A histidine on a loop of the ribosomal protein S18 acetylase RimI marked the site studied here, lying near a small glycine on a helix and the nonpolar side chains of a strand. RimI was the target, and the binder was a helical miniprotein of 80 residues.

Target sequence: MFMTIRALQPHEVLQHMTSLAGLLQDSVANGSSVGFLPPVVPAVAYAFWQDVAAAMQNGHRVLLVAETDGIVLGTVQLDLVMKPNAPHRAEVMKLLVHSQARRRGIGRRLMYVIEEQARQHQRTTLVLDTRKGDPSERLYQSLGYTVAGSIPAYVYSANGSLDATVIYYKLLQ

Starting binder sequence: SKAARKLANIMRLRDDTIFSNLSPAKKVKLLELAKKAAKKLAKQKGLSPIVKSFLPTALEAIDAFMALFRKQDREERRRQ

Modelled complex:
Amino acid sequence: MFMTIRALQPHEVLQHMTSLAGLLQDSVANGSSVGFLPPVVPAVAYAFWQDVAAAMQNGHRVLLVAETDGIVLGTVQLDLVMKPNAPHRAEVMKLLVHSQARRRGIGRRLMYVIEEQARQHQRTTLVLDTRKGDPSERLYQSLGYTVAGSIPAYVYSANGSLDATVIYYKLLQ
Amino acid sequence: SKAARKLANIMRLRDDTIFSNLSPAKKVKLLELAKKAAKKLAKQKGLSPIVKSFLPTALEAIDAFMALFRKQDREERRRQ
């Protein structure tokens, strides 16, 4: 099974809307902390991706997809900081890999490509955060991200617990 | 895979620019066909877990859009 990773154009978000909505629904249903609590109904998922497409149209957001046979198996976004004193900074967000496609290196490949996108956009300071204790921490550490700190009581998880986030950064060469 | 490509085609039908230019009544008719194809695919043996996991989302989306376009069709006929 061949998989490709590429940046989408804003109009392509609509072309992949059902697959993207399904990926978000899968991620939230399987416990990912990505700003939603289960269940994520279609209208909510569509609104989220439409907002992403709008940010892409405005030049503030890069969306990468990992796809096979027309189905999106993973995504990651790069948010280009638009503050005049931070043109070198970007935030990596919403790394999603479908639960049935995990442990195939998709997340690592997405991160390699998003870092290349960051360099192409002259963004050398990358920042991200993830829920404390999530498997993604091991991925980011293996990619050379450094812990900047943690913030307790940051988000609610589906089980009702109030969980910390861990903030990571990486300085690209 | 053949099954993954069939599902992908079903999921993209509603998001295609050609589809967007159809009348509400024609959109409903095509979505009925897409729903029938998705249900047939759901009964197929040997579906990969990935394809199987997207089928509920595809069916739910089809139903939501059919409801929307049925409402639009009623509104267009009322104005005539």

Every structure and every effect on binding reported here was computed, not measured.

In the starting model, binder helix 1 ran from the target's Asp69 loop to the target helix carrying Thr18 and Ser19. Binder helix 3 passed over the target's Gln100, His98 and Gly22 toward Pro42. Each variant was one replacement in the best design so far, called the reference.

## Variant 1: S53R

Binder Ser53, on helix 3, formed a hydrogen bond with target His98. Carrying S53R, the binder was predicted to interact with the target more weakly than the reference did, and serine was kept. The variant could not be placed with confidence. Arginine was probably too long to reproduce the close hydrogen bond of a small hydroxyl side chain.

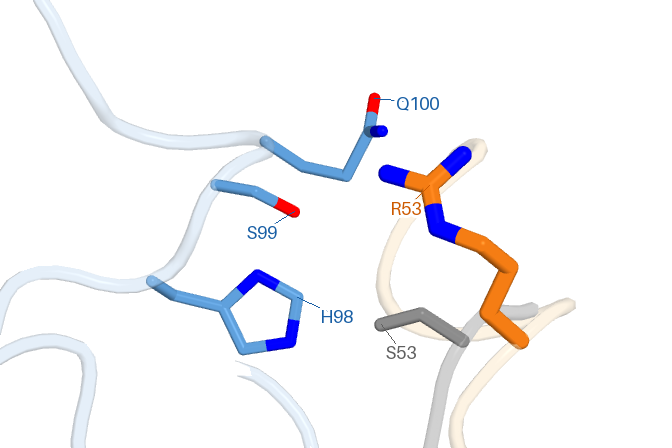
S53R laid onto the earlier design's pose, with the old side chain in gray, the new one in orange, and target His98, Ser99 and Gln100 in blue. In every panel, a dashed line is a polar contact in that particular model; the text counts only contacts that most of the models share.

## Variant 2: A37K

Binder Ala37, on helix 2, had no lasting contact with the target. The modeled complex suggested that A37K tightened binding, and this variant became the reference. Lys37 also stayed clear of the target, although binder Ala61 now rested against target Thr18. An indirect effect on charge or helix arrangement was possible, but the contacts did not establish a cause.

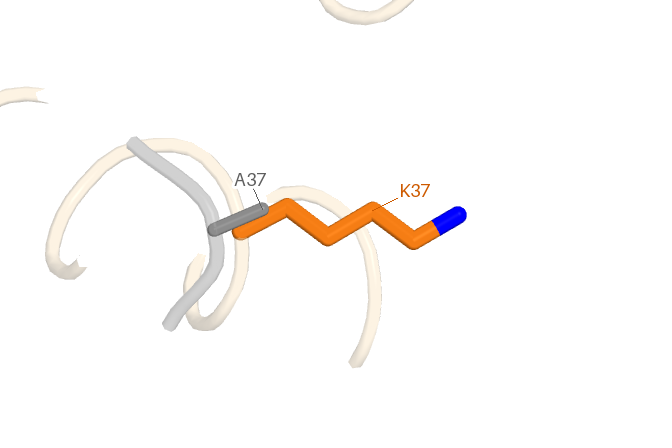
A37K, with no target residue near enough to be drawn.

## Variant 3: I50S

Binder Ile50, early in helix 3, lay against target Leu73 and Gln100. The I50S variant was predicted to lose a great deal of affinity and was dropped. No reliable bound arrangement emerged. Serine is short and polar, so it likely left uncovered the nonpolar strand surface that isoleucine had buried.

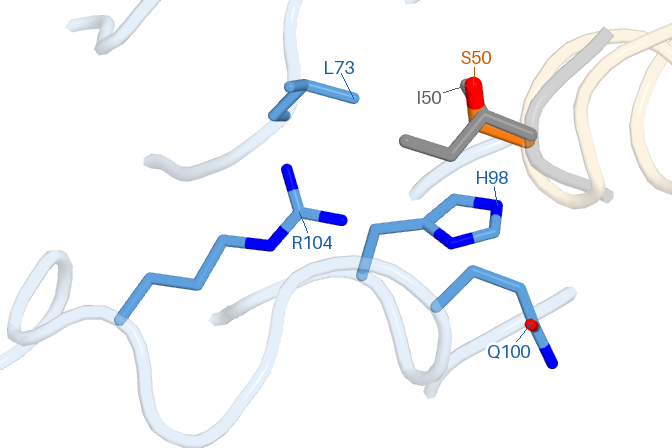
I50S superimposed on the earlier design's pose, with target Leu73, His98, Gln100 and Arg104.

## Variant 4: F54N

The ring of binder Phe54, on helix 3, sat among target Ser19, Gly22, Ile71 and His98. The computed binding outlook for F54N was strongly negative, and phenylalanine stayed. The variant's position on the target was uncertain. Glycine leaves room on a helix surface for a large flat ring, and a small polar amide presumably could neither fill that space nor bridge to the strand.

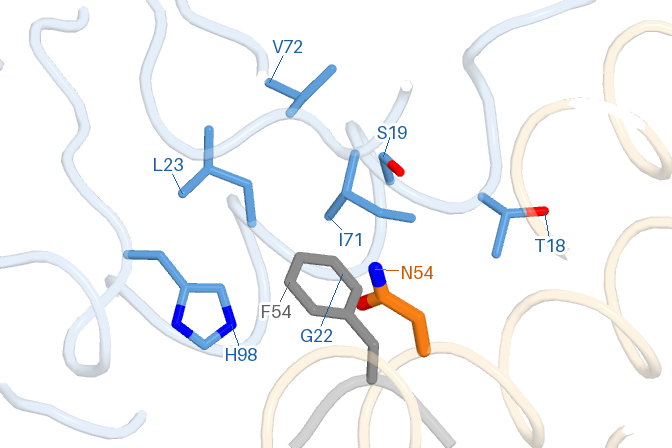
F54N among target residues including Ser19, Gly22, Ile71 and His98.

## Variant 5: I50K

This replacement put lysine at binder Ile50, the neighbor of target Leu73 and Gln100. The upshot for I50K was much poorer predicted binding, so the reference stood. The model settled on no dependable pose. Lysine offers a long carbon chain, but its charge may have been costly beside Leu73 and near target Arg104. Together with serine, it suggested that the position needed nonpolar bulk.

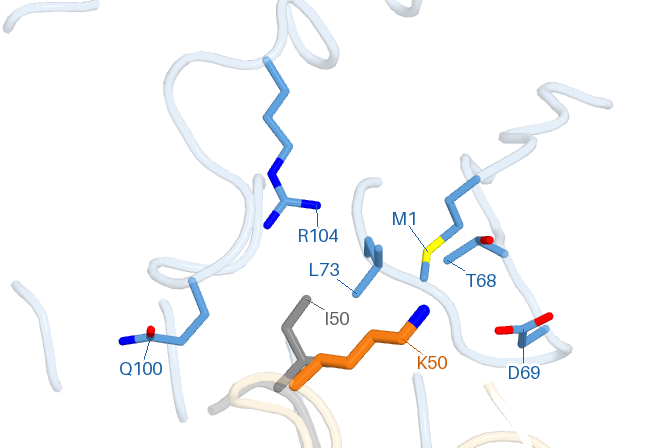
I50K laid onto the earlier design's pose, with target residues including Asp69, Leu73, Gln100 and Arg104.

## Variant 6: M11L

Binder Met11, on helix 1, lay across target Thr18 and Ser19. With M11L, the binder formed a far weaker modeled interaction than the reference, and the replacement was discarded. Its contacts could not be assigned reliably. Since leucine is also hydrophobic, shape was the likelier issue: in this reference, a branched side chain may have fitted poorly where flexible methionine had lain.

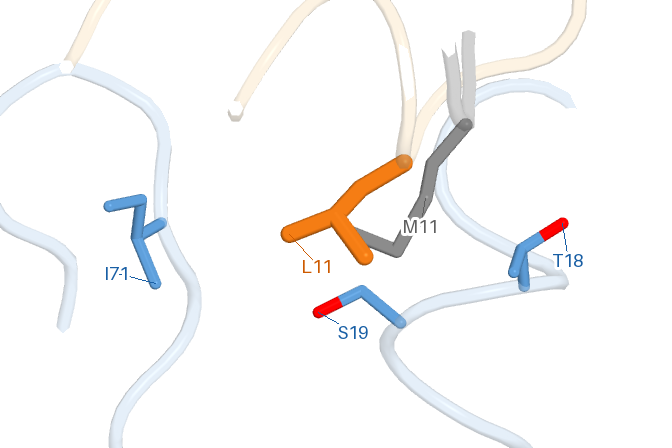
M11L beside target Thr18, Ser19 and Ile71.

## Variant 7: T57N

Binder Thr57, on helix 3, touched target Gly22, but the reference lacked its original hydrogen bond to target Gln25. Modeling indicated that T57N tightened binding, and it joined A37K in the reference. Asn57 kept the Gly22 contact and formed a hydrogen bond with Gln25. Its amide extends farther than threonine's hydroxyl, which plausibly made that partner easier to reach.

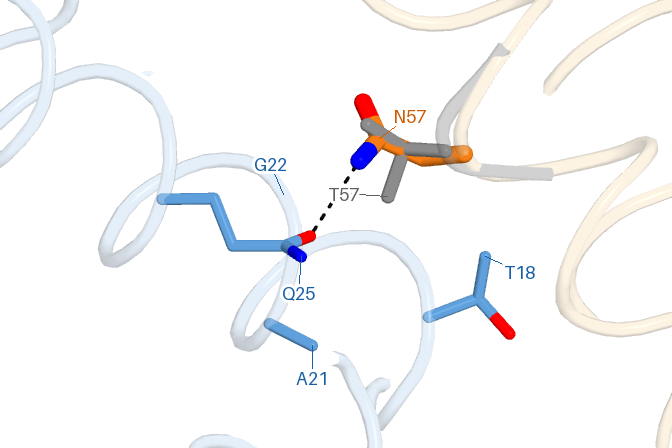
T57N with target Thr18, Ala21, Gly22 and Gln25.

## Variant 8: A4F

Binder Ala4, near the start of helix 1, rested on target Asp69. The A4F variant was predicted to lose affinity sharply and was set aside. Phe4 touched target Thr68, Asp69 and Ile71, and binder Leu7, Ala8 and Met11 also reached Ile71. However, binder Ser1 lost its backbone hydrogen bond to Asp69, while binder Arg5 and Ala8 lost their packing against target Asp69 and Gly70, respectively. The ring seemed to have levered the helix end away from this loop, at a cost the new contacts did not repay.

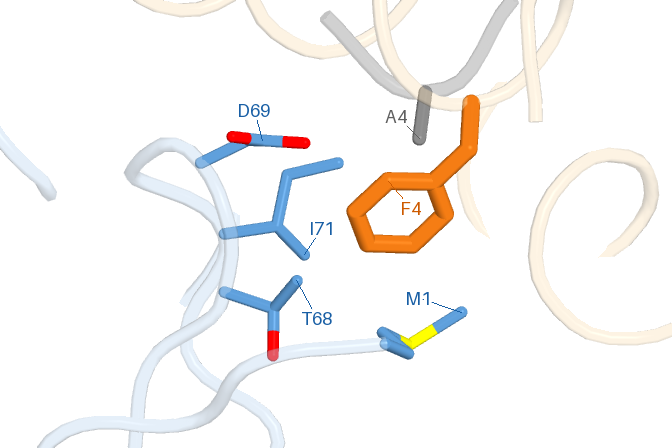
A4F near target Met1, Thr68, Asp69 and Ile71.

## Variant 9: P49T

Binder Pro49, at the beginning of helix 3, leaned on target Gln100. For P49T the predicted binding outlook was negative, and proline was retained. Thr49 still touched Gln100 and added a hydrogen bond to it, while binder Arg12 met target His16 and binder Ala64 met target Tyr46. These gains did not explain the loss. Proline's rigidity may have helped set the start of the helix.

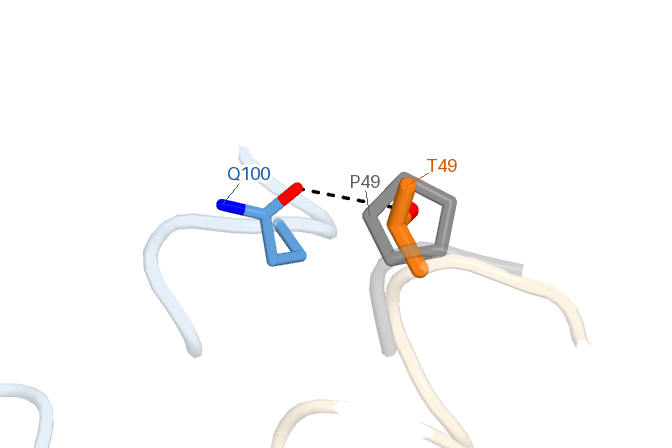
P49T next to target Gln100.

## Variant 10: E60Q

Binder Glu60, on helix 3, lay against target Pro42. The E60Q variant came out about level with the reference in predicted binding and was not adopted. Gln60 made the same contact. The two side chains are nearly alike in shape, so the negative charge apparently mattered little here.

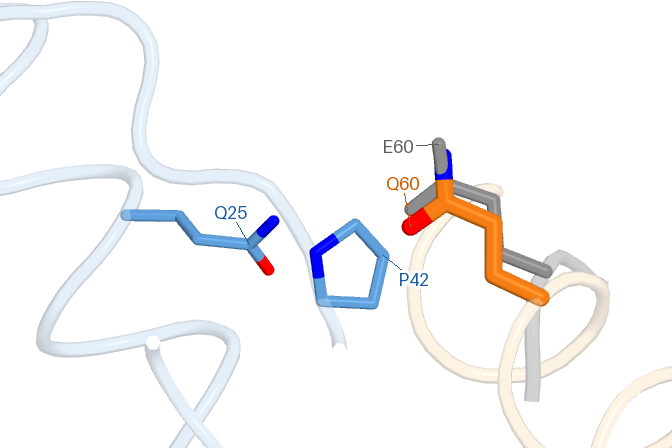
E60Q with target Gln25 and Pro42.

## Variant 11: R70E

Binder Arg70, far along helix 3, did not consistently touch the target. Carrying R70E, the binder roughly matched the reference in computed interaction strength, and arginine remained. Glu70 likewise found no steady partner, though binder Phe65 gained a contact with target Tyr46. The position was probably too remote for a charge reversal to matter.

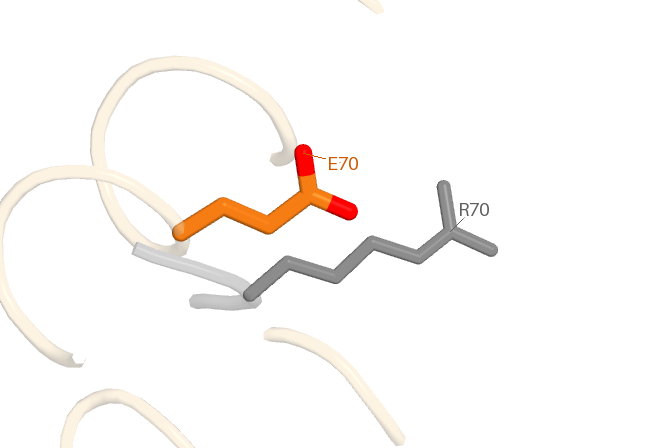
R70E, with no target residue within drawing distance.

## Variant 12: A4V

Valine replaced binder Ala4, whose methyl group sat beside target Asp69. The modeled complex pointed to looser binding with A4V, so alanine was kept. Val4 touched target Asp69 and Ile71, and binder Leu7 also reached Ile71. Valine cost less than phenylalanine had, consistent with a cramped spot where the penalty grew with side chain size.

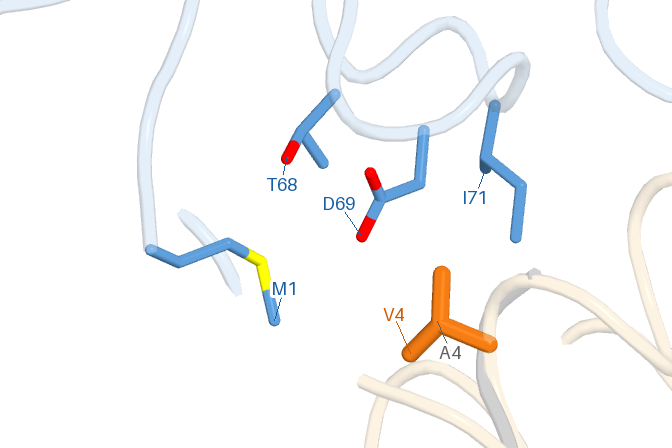
A4V near target Met1, Thr68, Asp69 and Ile71.

## Variant 13: M11Q

Glutamine, unbranched like methionine but polar, replaced binder Met11 over target Thr18 and Ser19. The M11Q variant was expected to lose much of its affinity and was not carried forward. No trustworthy docking resulted. Taken with the leucine result, this suggested that the reference at this stage relied on both the flexibility and the nonpolar character of methionine.

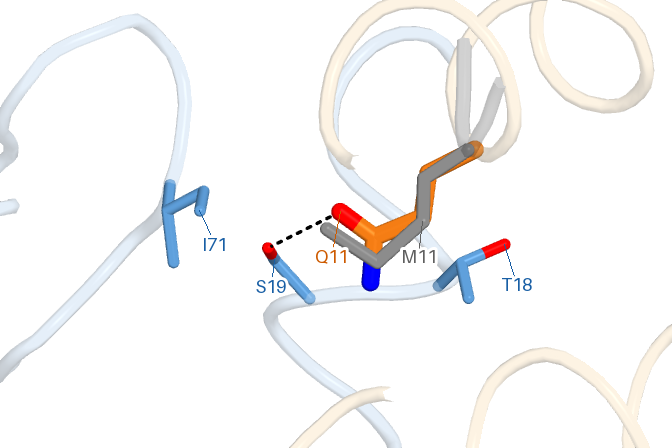
M11Q beside target Thr18, Ser19 and Ile71.

## Variant 14: R14I

Binder Arg14, on helix 1, had formed a hydrogen bond with target Thr18 at the start but had no persistent contact in the current reference. The computed binding outlook for R14I was strongly positive, and it entered the reference alongside A37K and T57N.

Ile14 itself only grazed target Thr18 and Tyr46. Elsewhere, binder Leu7 and Met11 reached target Ile71, and binder Asp15 gained a hydrogen bond to the backbone of target Met17. Binder Asn57 lost its bond to target Gln25, and binder Ala61 left Thr18. Removing a long, charged side chain with no partner may have let helix 1 settle more closely, so that the benefit came through its neighbors.

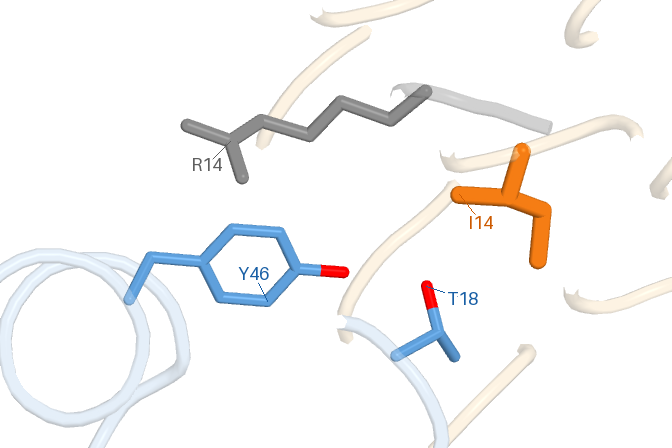
R14I, with the old binder laid onto the new pose, beside target Thr18 and Tyr46.

## Variant 15: M11Q with Ile14

In the new reference, binder Met11 touched target Ile71 as well as Thr18 and Ser19. This time the upshot for M11Q was about the same predicted binding, and methionine stayed. Gln11 kept the Thr18 and Ser19 contacts but not Ile71. Only R14I separated this variant from the earlier glutamine one, so a better seated helix 1 had perhaps made the interface less dependent on methionine.

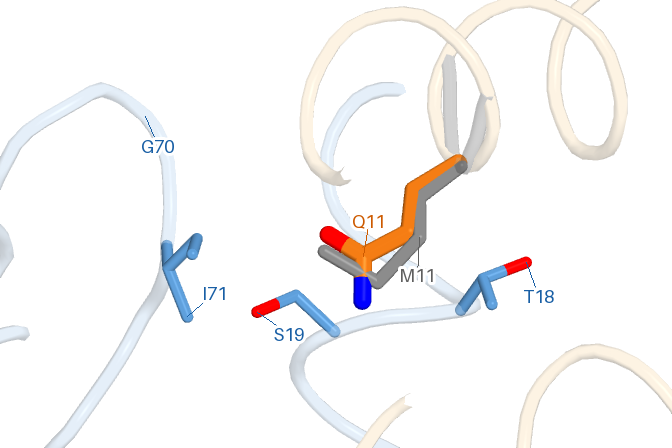
M11Q with target Thr18, Ser19, Gly70 and Ile71.

## Variant 16: F19N

Binder Phe19, on helix 1, covered target Leu14, Met17 and Tyr46. With F19N, the binder formed a modeled interaction comparable to that of the reference, which was left unchanged. Asn19 gave up that packing and formed a hydrogen bond with the backbone of target Leu14. The polar contact may have offset the loss of the ring.

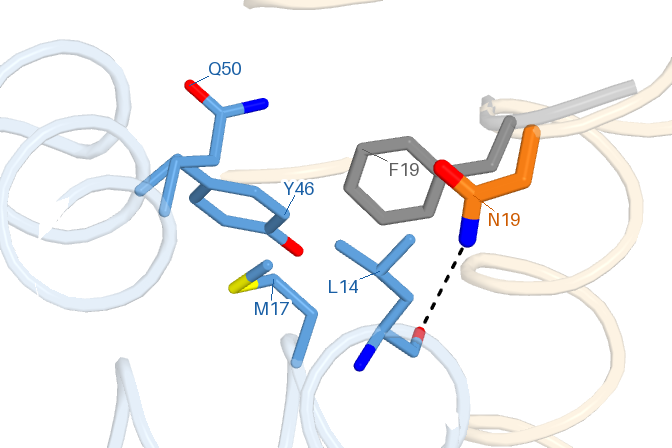
F19N with target Leu14, Met17, Tyr46 and Gln50.

## Variant 17: D15T

Binder Asp15, on helix 1, nestled against target Met17 and Thr18, hydrogen bonding to the backbone of both and to the Thr18 side chain. The model suggested that D15T loosened binding, and aspartate was kept. Thr15 preserved the bonds to Thr18 and touched target Gln15 and Met17, but lost the Met17 backbone bond. Binder Met11 gained a backbone hydrogen bond to Thr18 and binder Ile14 settled against it, while binder Ala61 left target Tyr46. A carboxylate can accept bonds from adjacent backbone amides at once, which a lone hydroxyl probably did less well.

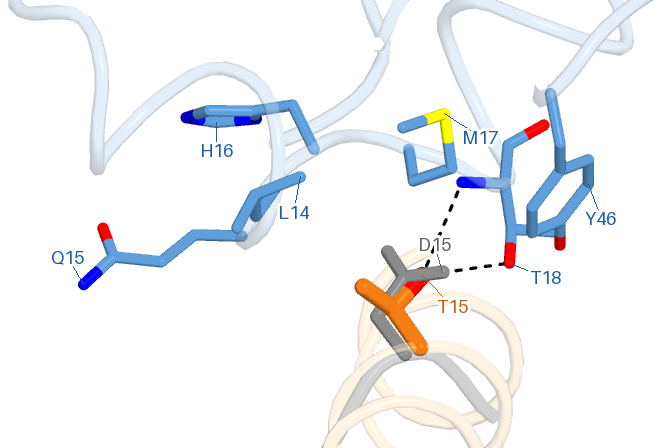
D15T among target residues including Gln15, Met17, Thr18 and Tyr46.

## The resulting design

The best design overall carried A37K, T57N and R14I, and it was predicted to bind far better than the starting binder, with a confidently modeled interface.

Final binder sequence: SKAARKLANIMRLIDDTIFSNLSPAKKVKLLELAKKKAKKLAKQKGLSPIVKSFLPNALEAIDAFMALFRKQDREERRRQ

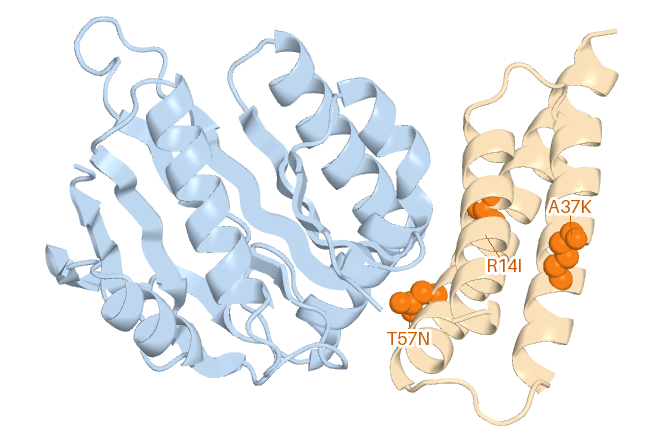
The whole final complex, with the target in pale blue, the binder in pale orange and the side chains that differ from the start as orange spheres.

## What the predictions favored

On binder helix 3, the predictions favored nonpolar bulk at position 50, against target Leu73, and an aromatic ring at 54, between target Gly22, Ile71 and His98. Around these they preferred proline at 49, a small hydrogen bonding side chain at 53 and asparagine at 57. Charge mattered little at binder positions 60 and 70, while lysine at 37 on helix 2 helped for no clear reason.

On binder helix 1, they favored alanine at 4 beside the target's Asp69 loop, isoleucine over arginine at 14, and aspartate at 15 to meet the backbone of target Met17 and Thr18. Methionine was the safest choice at binder position 11, where glutamine was tolerated only once Ile14 was present. Position 19 accepted either a ring or a hydrogen bonding amide.

The changes to avoid in the binder, by these predictions, were polar or charged side chains at 50, a small polar one at 54, added bulk at 4 or 53, threonine at 15 or 49, and leucine at 11, which was tested only alongside Arg14.